# Designing a minibinder against ribosomal protein uS5

The target is the bacterial small ribosomal subunit protein uS5.

Target sequence: MAKHLHDNQEAQKEKPEFEEVVVQVDRVTRVVKGGRRLRFRALVVVGDHKGRVGAGVAKGQEVQAAVQKAALFAKKHLITVPITENGSIPYDVTERYGASCVLLKPAAQGTSIIAGGGVRSVITLAGIENLLSKSLGSNNKVNVVMATMNALKRFNQ

Starting minibinder: SLLSKLERMLEKAKKEGLIKEFVIKSFPPDEDDPDPGPAVVFVLKMKDTNDNIFGNVDEIGPGKYKFKVKAKDKKDAERVKKLVEKELQ

Computed backbone of the complex, before any changes:
Amino acid sequence: MAKHLHDNQEAQKEKPEFEEVVVQVDRVTRVVKGGRRLRFRALVVVGDHKGRVGAGVAKGQEVQAAVQKAALFAKKHLITVPITENGSIPYDVTERYGASCVLLKPAAQGTSIIAGGGVRSVITLAGIENLLSKSLGSNNKVNVVMATMNALKRFNQ
Amino acid sequence: SLLSKLERMLEKAKKEGLIKEFVIKSFPPDEDDPDPGPAVVFVLKMKDTNDNIFGNVDEIGPGKYKFKVKAKDKKDAERVKKLVEKELQ
């Protein structure tokens, strides 16, 4: 019948399964083999708001190339967080990355997310609704995001 | 300044509901780089599509600007280009 044609004509824009959030862009200048310069570094977090989240860092000649590479890496290294009935994590975790240290604590329904910008991006995209956090070291956003990812990985074990 | 103008443009677009968030950064000249990059970059997220739109802006003379906008949807790129043109004229 003709249902196939009508569906094509009336299709609304589809949202991707994973949302990509650019957390930080930095300029870097580097000579690589082959003469190309990598001019930008991007930190990207991806997540489905349903327990899956990933983070990536990549470099590129243009911001959009760095972002695309970082998002691809993030999607290849997703983790799954077992979100509790209260929309939180199962128990306290503390993790480090470089000089950064992040403490994550479960929180009751209605608390919302108490987190700085880098941590908040990861927690939000994972679909966690209630969480307490504290940065105990360097506030370097790359390291903070990676420490947060390491903390959440503890629940995958 | 160029950063302030572009930041004001993006904040207005956010308040008007065109975009949901943005990152903007300015870069000082790099004396060791023979091909310096743009003076300001931004990434914005469209509210309706969740698409990221990329902007590079450079000042090439007093009151003269060169910019590029890249987007998955050409219509979005054009909308953002018009905002940049308006802010920088």

Every structure and binding outcome here comes from computational prediction, and none has been measured.

Step 1. What is the expected effect of the binder edits E31N and M46F? Prediction: they enhance binding, and the variant becomes the current lead. Neither position 31, in a loop, nor position 46, on the second strand, touches the target steadily before or after. Elsewhere, binder P36 gains a backbone hydrogen bond to target R27, and binder N50 settles against target E19. The benefit may be indirect, and neither edit can be credited alone.

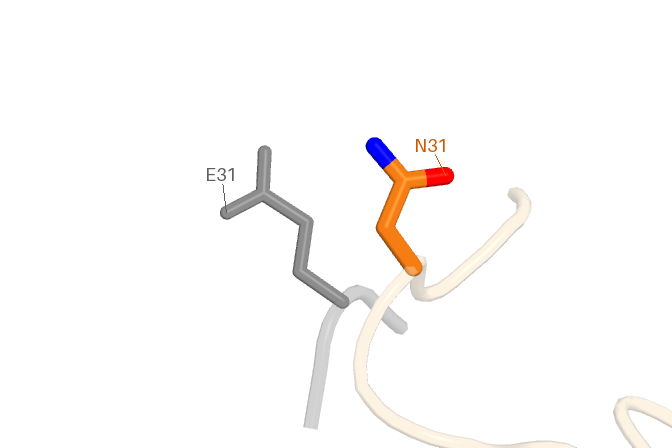
E31N, with the old side chain in gray and the new in orange; target residues, blue in these close-ups, are too distant to appear here. In every panel, a dashed line is a polar contact in that particular model; the text goes by what most predictions agree on, which may be fewer bonds.

Step 2. Is F27R with N52E expected to be affinity-enhancing, affinity-reducing or neutral? Prediction: strongly affinity-reducing. In the current lead, F27 on the first strand rests against target D26, R27 and F40, while the binder's loop residue N52 hydrogen-bonds to the backbone of target E20. The variant cannot be placed reliably on the target, so its contacts are unknown. An arginine beside target R27 could be repelled, but that is only a guess.

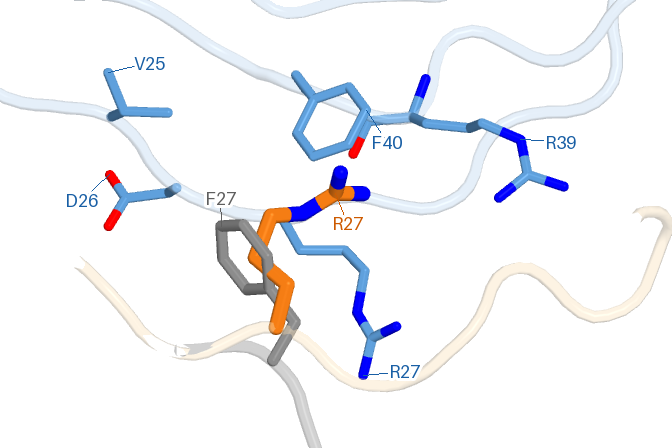
F27R, with the variant laid onto the earlier design's pose, beside target D26, R27 and F40.

Step 3. Would E21Q, P36I and K70M set this binder back? Prediction: yes, binding worsens. On the binder's first strand, Q21 replaces a like-charge encounter with target E19 with a hydrogen bond. However, loop position 36 trades its backbone hydrogen bond to target R27 for contact with target L38, and position 70 on the fourth strand trades a salt bridge with target E62 for contact with target Q64. Binder D33 and P34 also release target R37. The losses apparently outweigh the new contacts.

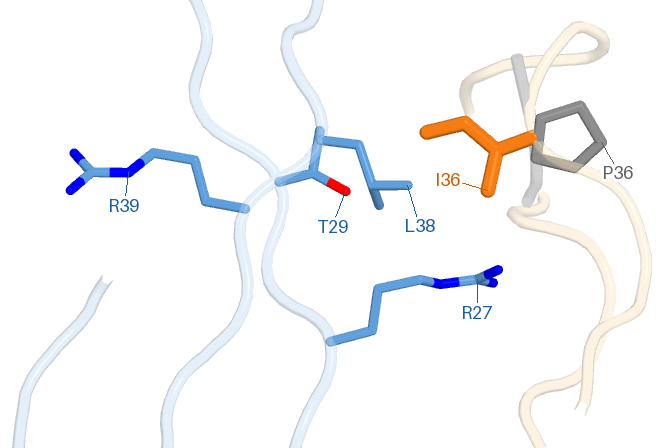
P36I near target R27, T29, L38 and R39.

Step 4. True or false: the P36D variant and the current lead are expected to bind about equally? Prediction: false; the variant binds far worse. The proline's backbone hydrogen bond to target R27 dwindles to a glancing contact. Neighbouring binder residues suffer too, with D33 and P34 losing target R37 and D35 losing its backbone hydrogen bond to target R39. Proline's rigidity probably shapes this loop, which would also fit the losses seen with isoleucine in step 3.

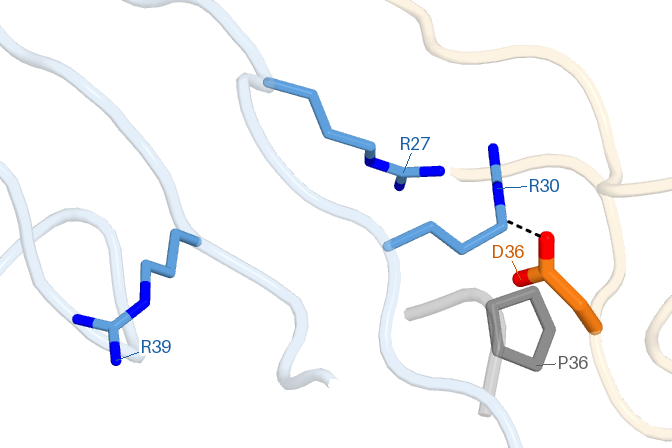
P36D near target R27, R30 and R39.

Step 5. Relative to the current lead, is the E21H variant modelled as a tighter or a looser binder? Prediction: tighter, and it becomes the current lead. The glutamate sits close to the likewise negative target E19. Histidine removes that charge, lies against target V21 and hydrogen-bonds to the backbone of target V22. Binder K20 and K45 gain contacts with target E19, as does binder V23 with target V22. Less repulsion and a closer fit plausibly outweigh the loss of binder P36's hydrogen bond.

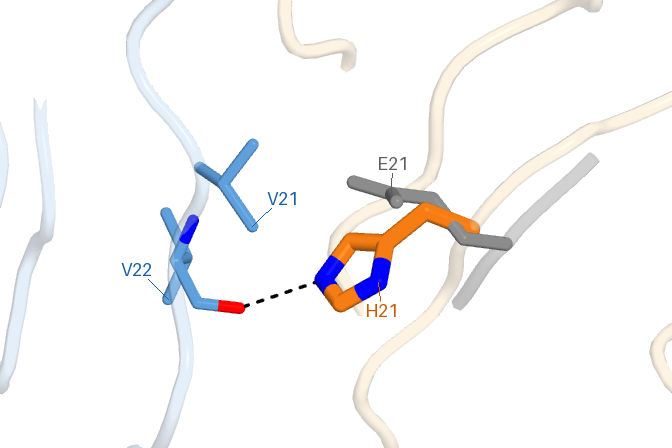
E21H beside target V21 and V22.

Step 6. What should V23T, F27Y and P28S do to binding? Prediction: diminish it greatly. Binder V23, on the first strand, touches target V22 and V23, whereas threonine keeps only V22. Binder Y27 retains target R27 but loses target D26 and F40, and S28 in the adjoining loop lacks the proline's backbone hydrogen bond to target R27. All three positions lose something, so this step cannot single out a cause.

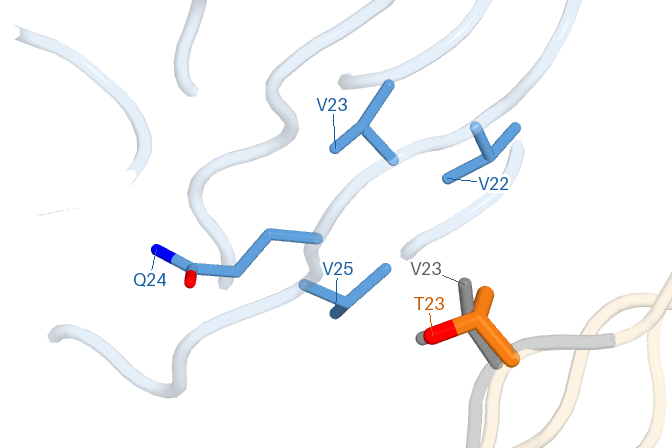
V23T opposite target V22, V23, Q24 and V25.

Step 7. How would you categorise the expected effect of V23T with K25Q on affinity? Prediction: strongly affinity-reducing. Binder T23 exchanges nonpolar packing for a hydrogen bond to the backbone of target V22. Further along the same strand, K25's salt bridge with target D26 disappears, and the glutamine only grazes target V25. Binder K45 also loses its hold on target E19 and V21. The new hydrogen bond seems poor compensation.

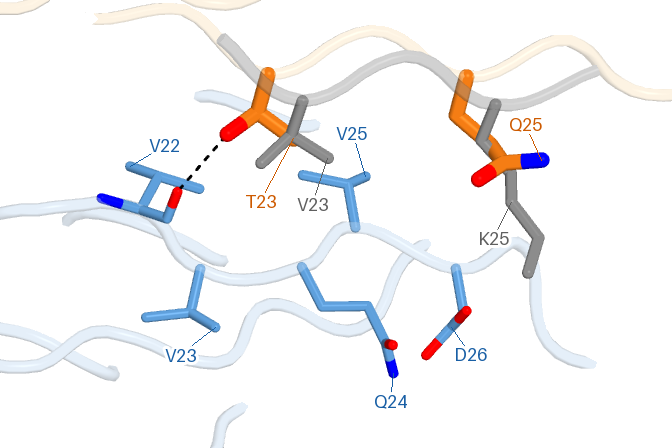
V23T and K25Q along target residues V22 to D26.

Step 8. Would K25L, D35A and K70R be a move backward? Prediction: yes, binding worsens. Binder L25 lies against target V25, D26 and R27 but cannot form the lysine's salt bridge. In the binder's loop, A35 gives up both a salt bridge and a backbone hydrogen bond to target R39. Binder R70 keeps the bridge to target E62 and adds a hydrogen bond to target Q64. Lost charge pairs may be responsible, though the binder also shifts on the target, complicating the comparison.

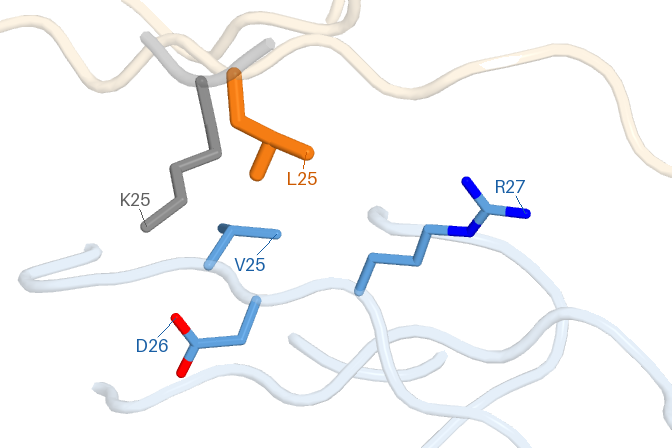
K25L beside target V25, D26 and R27.

Step 9. True or false: V23T alone leaves predicted binding about level with the current lead? Prediction: false; the variant binds far worse. As in step 7, packing against target V22 and V23 gives way to a hydrogen bond to the target backbone, and binder K45 loses its salt bridge with target E19. Threonine is close to valine in size, so its polar hydroxyl is the likely problem beside the target's valines. This edit could be enough to explain steps 6 and 7.

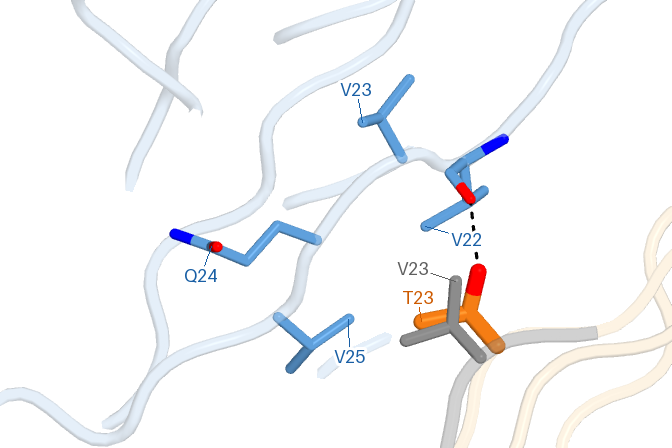
V23T facing target V22, V23, Q24 and V25.

Step 10. Are H21W, P34D and K70R expected to give a tighter or a looser binder? Prediction: much looser. Binder W21 covers target V21 and V22 but lacks the histidine's hydrogen bond. In the loop, D34 loses the proline's contact with target R37 and forms no steady salt bridge, despite their opposite charges. Binder R70 preserves the bridge to target E62, while binder K45 loses its own to target E19. Positions 21 and 34 are the likelier culprits, but neither is isolated.

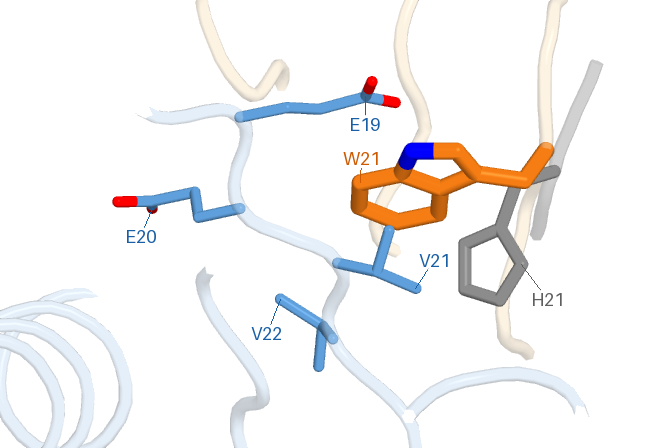
H21W beside target E19, E20, V21 and V22.

Step 11. In short, what is the expected effect of K25Q alone? Prediction: it diminishes binding. The lysine's salt bridge with target D26 is replaced by only faint contact with target V25 and D26. Glutamine is polar but neutral, so the positive charge appears to be what this position contributes. That also fits the leucine variant in step 8.

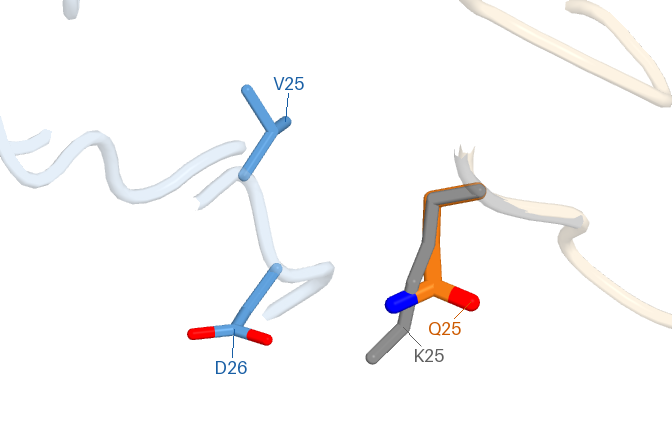
K25Q next to target V25 and D26.

Step 12. Is the combination of V23Y, K45F and K70R predicted to enhance, reduce or preserve affinity? Prediction: it reduces affinity sharply. Binder Y23 stretches along target V22 to V25 and hydrogen-bonds to the backbone there, while binder R70 adds contact with target Q64. On the second strand, however, F45 merely rests on target E20, where the lysine offers a backbone hydrogen bond along with a salt bridge to target E19. Those losses may dominate, or the bulky tyrosine may disturb the fit.

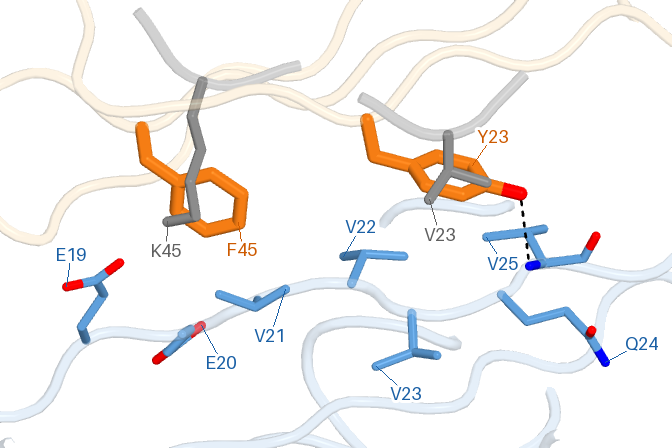
V23Y and K45F along target residues E19 to V25.

Step 13. Would K45Y be a setback for this binder? Prediction: yes, binding worsens greatly. Tyrosine hydrogen-bonds to target E20 and touches target V22, but the salt bridge with target E19 is gone. Binder V43 also loses target V22, and binder N52 loses its bond to the backbone of target E20, although other hydrogen bonds appear. Together with step 12, this suggests that a flexible, positive side chain suits this acidic patch better than an aromatic ring.

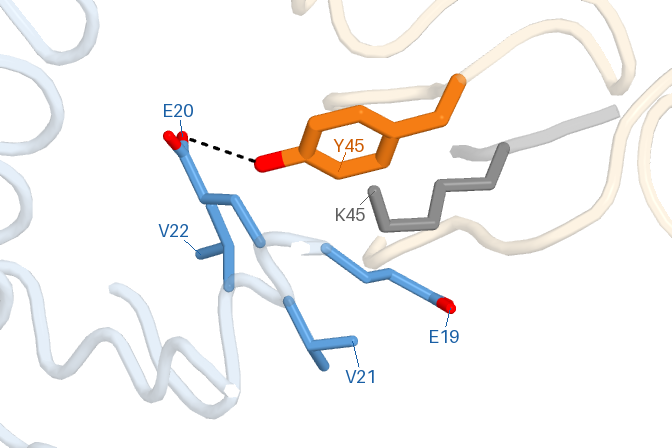
K45Y near target E19, E20, V21 and V22.

Step 14. True or false: a variant with K20R and V23A is expected to match the current lead? Prediction: false; it binds far worse. On the first strand, R20 preserves the salt bridge with target E19, but A23 reaches only target V22, and binder K45 again loses target E19 and V21. Alanine is the likelier cause, suggesting that binder position 23 needs enough bulk as well as nonpolar character.

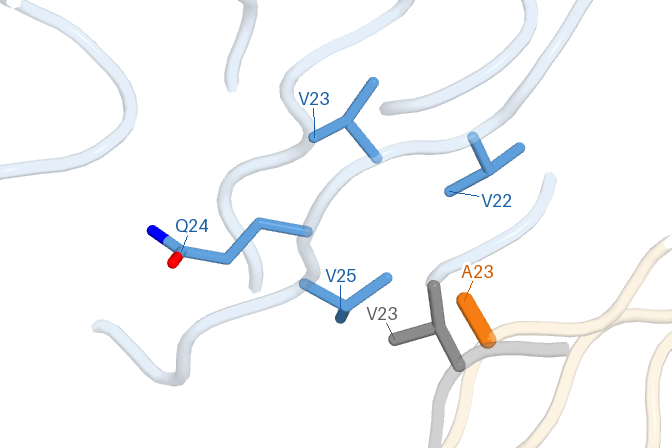
V23A opposite target V22, V23, Q24 and V25.

Step 15. Compared with the current lead, is the V41D variant computed to bind more tightly or more loosely? Prediction: far more loosely. Binder V41, on the second strand, nestles against target F40 and V63. Aspartate keeps only the latter contact, and binder K20, V23 and D35 lose interactions elsewhere. Placing a charge against this hydrophobic patch probably costs more than a new salt bridge between binder D30 and target R39 returns.

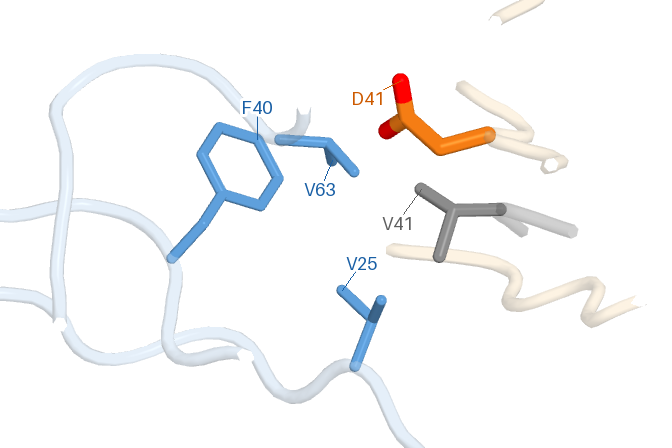
V41D among target V25, F40 and V63.

Step 16. What effect are F27Y, P28S and G55V expected to have? Prediction: they enhance binding, and the variant becomes the current lead. The contacts do not explain why. Binder Y27 keeps only target R27, S28 loses the proline's hydrogen bond, and position 55 on the third strand has no steady target contact as either glycine or valine. Binder P36 does regain its backbone hydrogen bond to target R27. Valine generally favors strands and might steady the fold, but G55V is not tested alone.

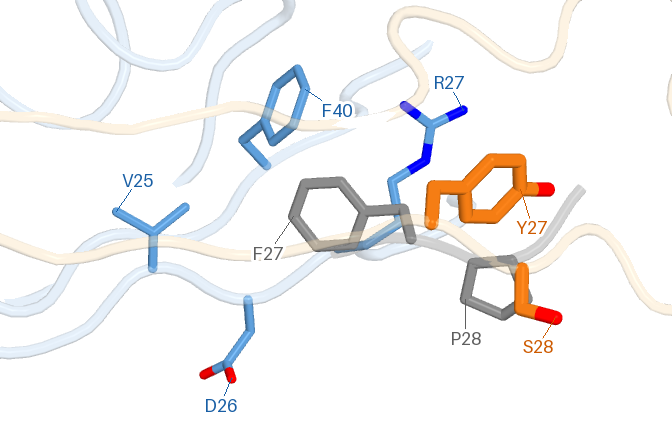
F27Y and P28S beside target V25, D26, R27 and F40.

Step 17. Would you class D35W with G37Y as likely to enhance, reduce or preserve affinity? Prediction: affinity-reducing. Binder D35 makes a backbone hydrogen bond to target R37 and a salt bridge with target R39, while binder G37 just brushes target R27 and R39. Neither aromatic replacement finds a steady contact. The binder moves, and its D33 switches from target R37 to target R27. Small or acidic residues seem better suited to these loop positions.

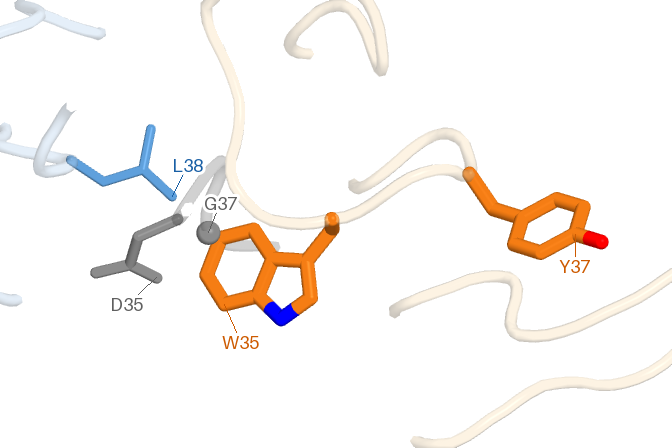
D35W and G37Y near target L38, with the old binder laid onto the new pose.

The best design is the one from step 16, carrying E21H, F27Y, P28S, E31N, M46F and G55V. It is predicted to bind far better than the starting design, and its interface is modelled with confidence.

Final sequence: SLLSKLERMLEKAKKEGLIKHFVIKSYSPDNDDPDPGPAVVFVLKFKDTNDNIFVNVDEIGPGKYKFKVKAKDKKDAERVKKLVEKELQ

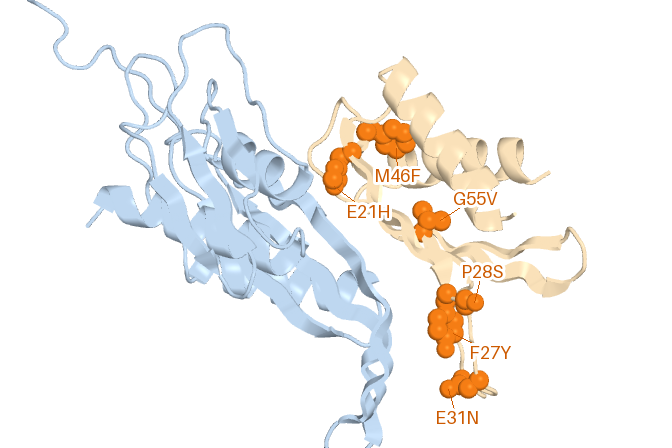
The final complex, with the target in pale blue, the binder in pale orange and side chains that differ from the start as orange spheres.

So what does uS5 want from a binder? Along the target strand from E19 to D26, the predictions favor positive charges around a nonpolar centre. Binder K20 and K45 pair with target E19, and binder K25 with target D26. Between them, binder H21 supplies packing and a hydrogen bond, while binder V23 and V43 meet target V22. Hydrophobic side chains also cover the neighbouring surface, with binder V41 against target F40 and V63, and the unedited binder F54 against target V63, Q64 and V67.

Near the target's arginines, the predictions favor an aromatic residue at binder position 27 and a loop that keeps acidic D33 and D35 alongside P36. They argue against an acid at binder positions 21, 36 or 41, an aromatic ring at 45, losing the charge at 25, and bulky residues at 35 and 37 together. At binder position 23 they favor valine, with even the similarly sized threonine predicted to weaken binding greatly.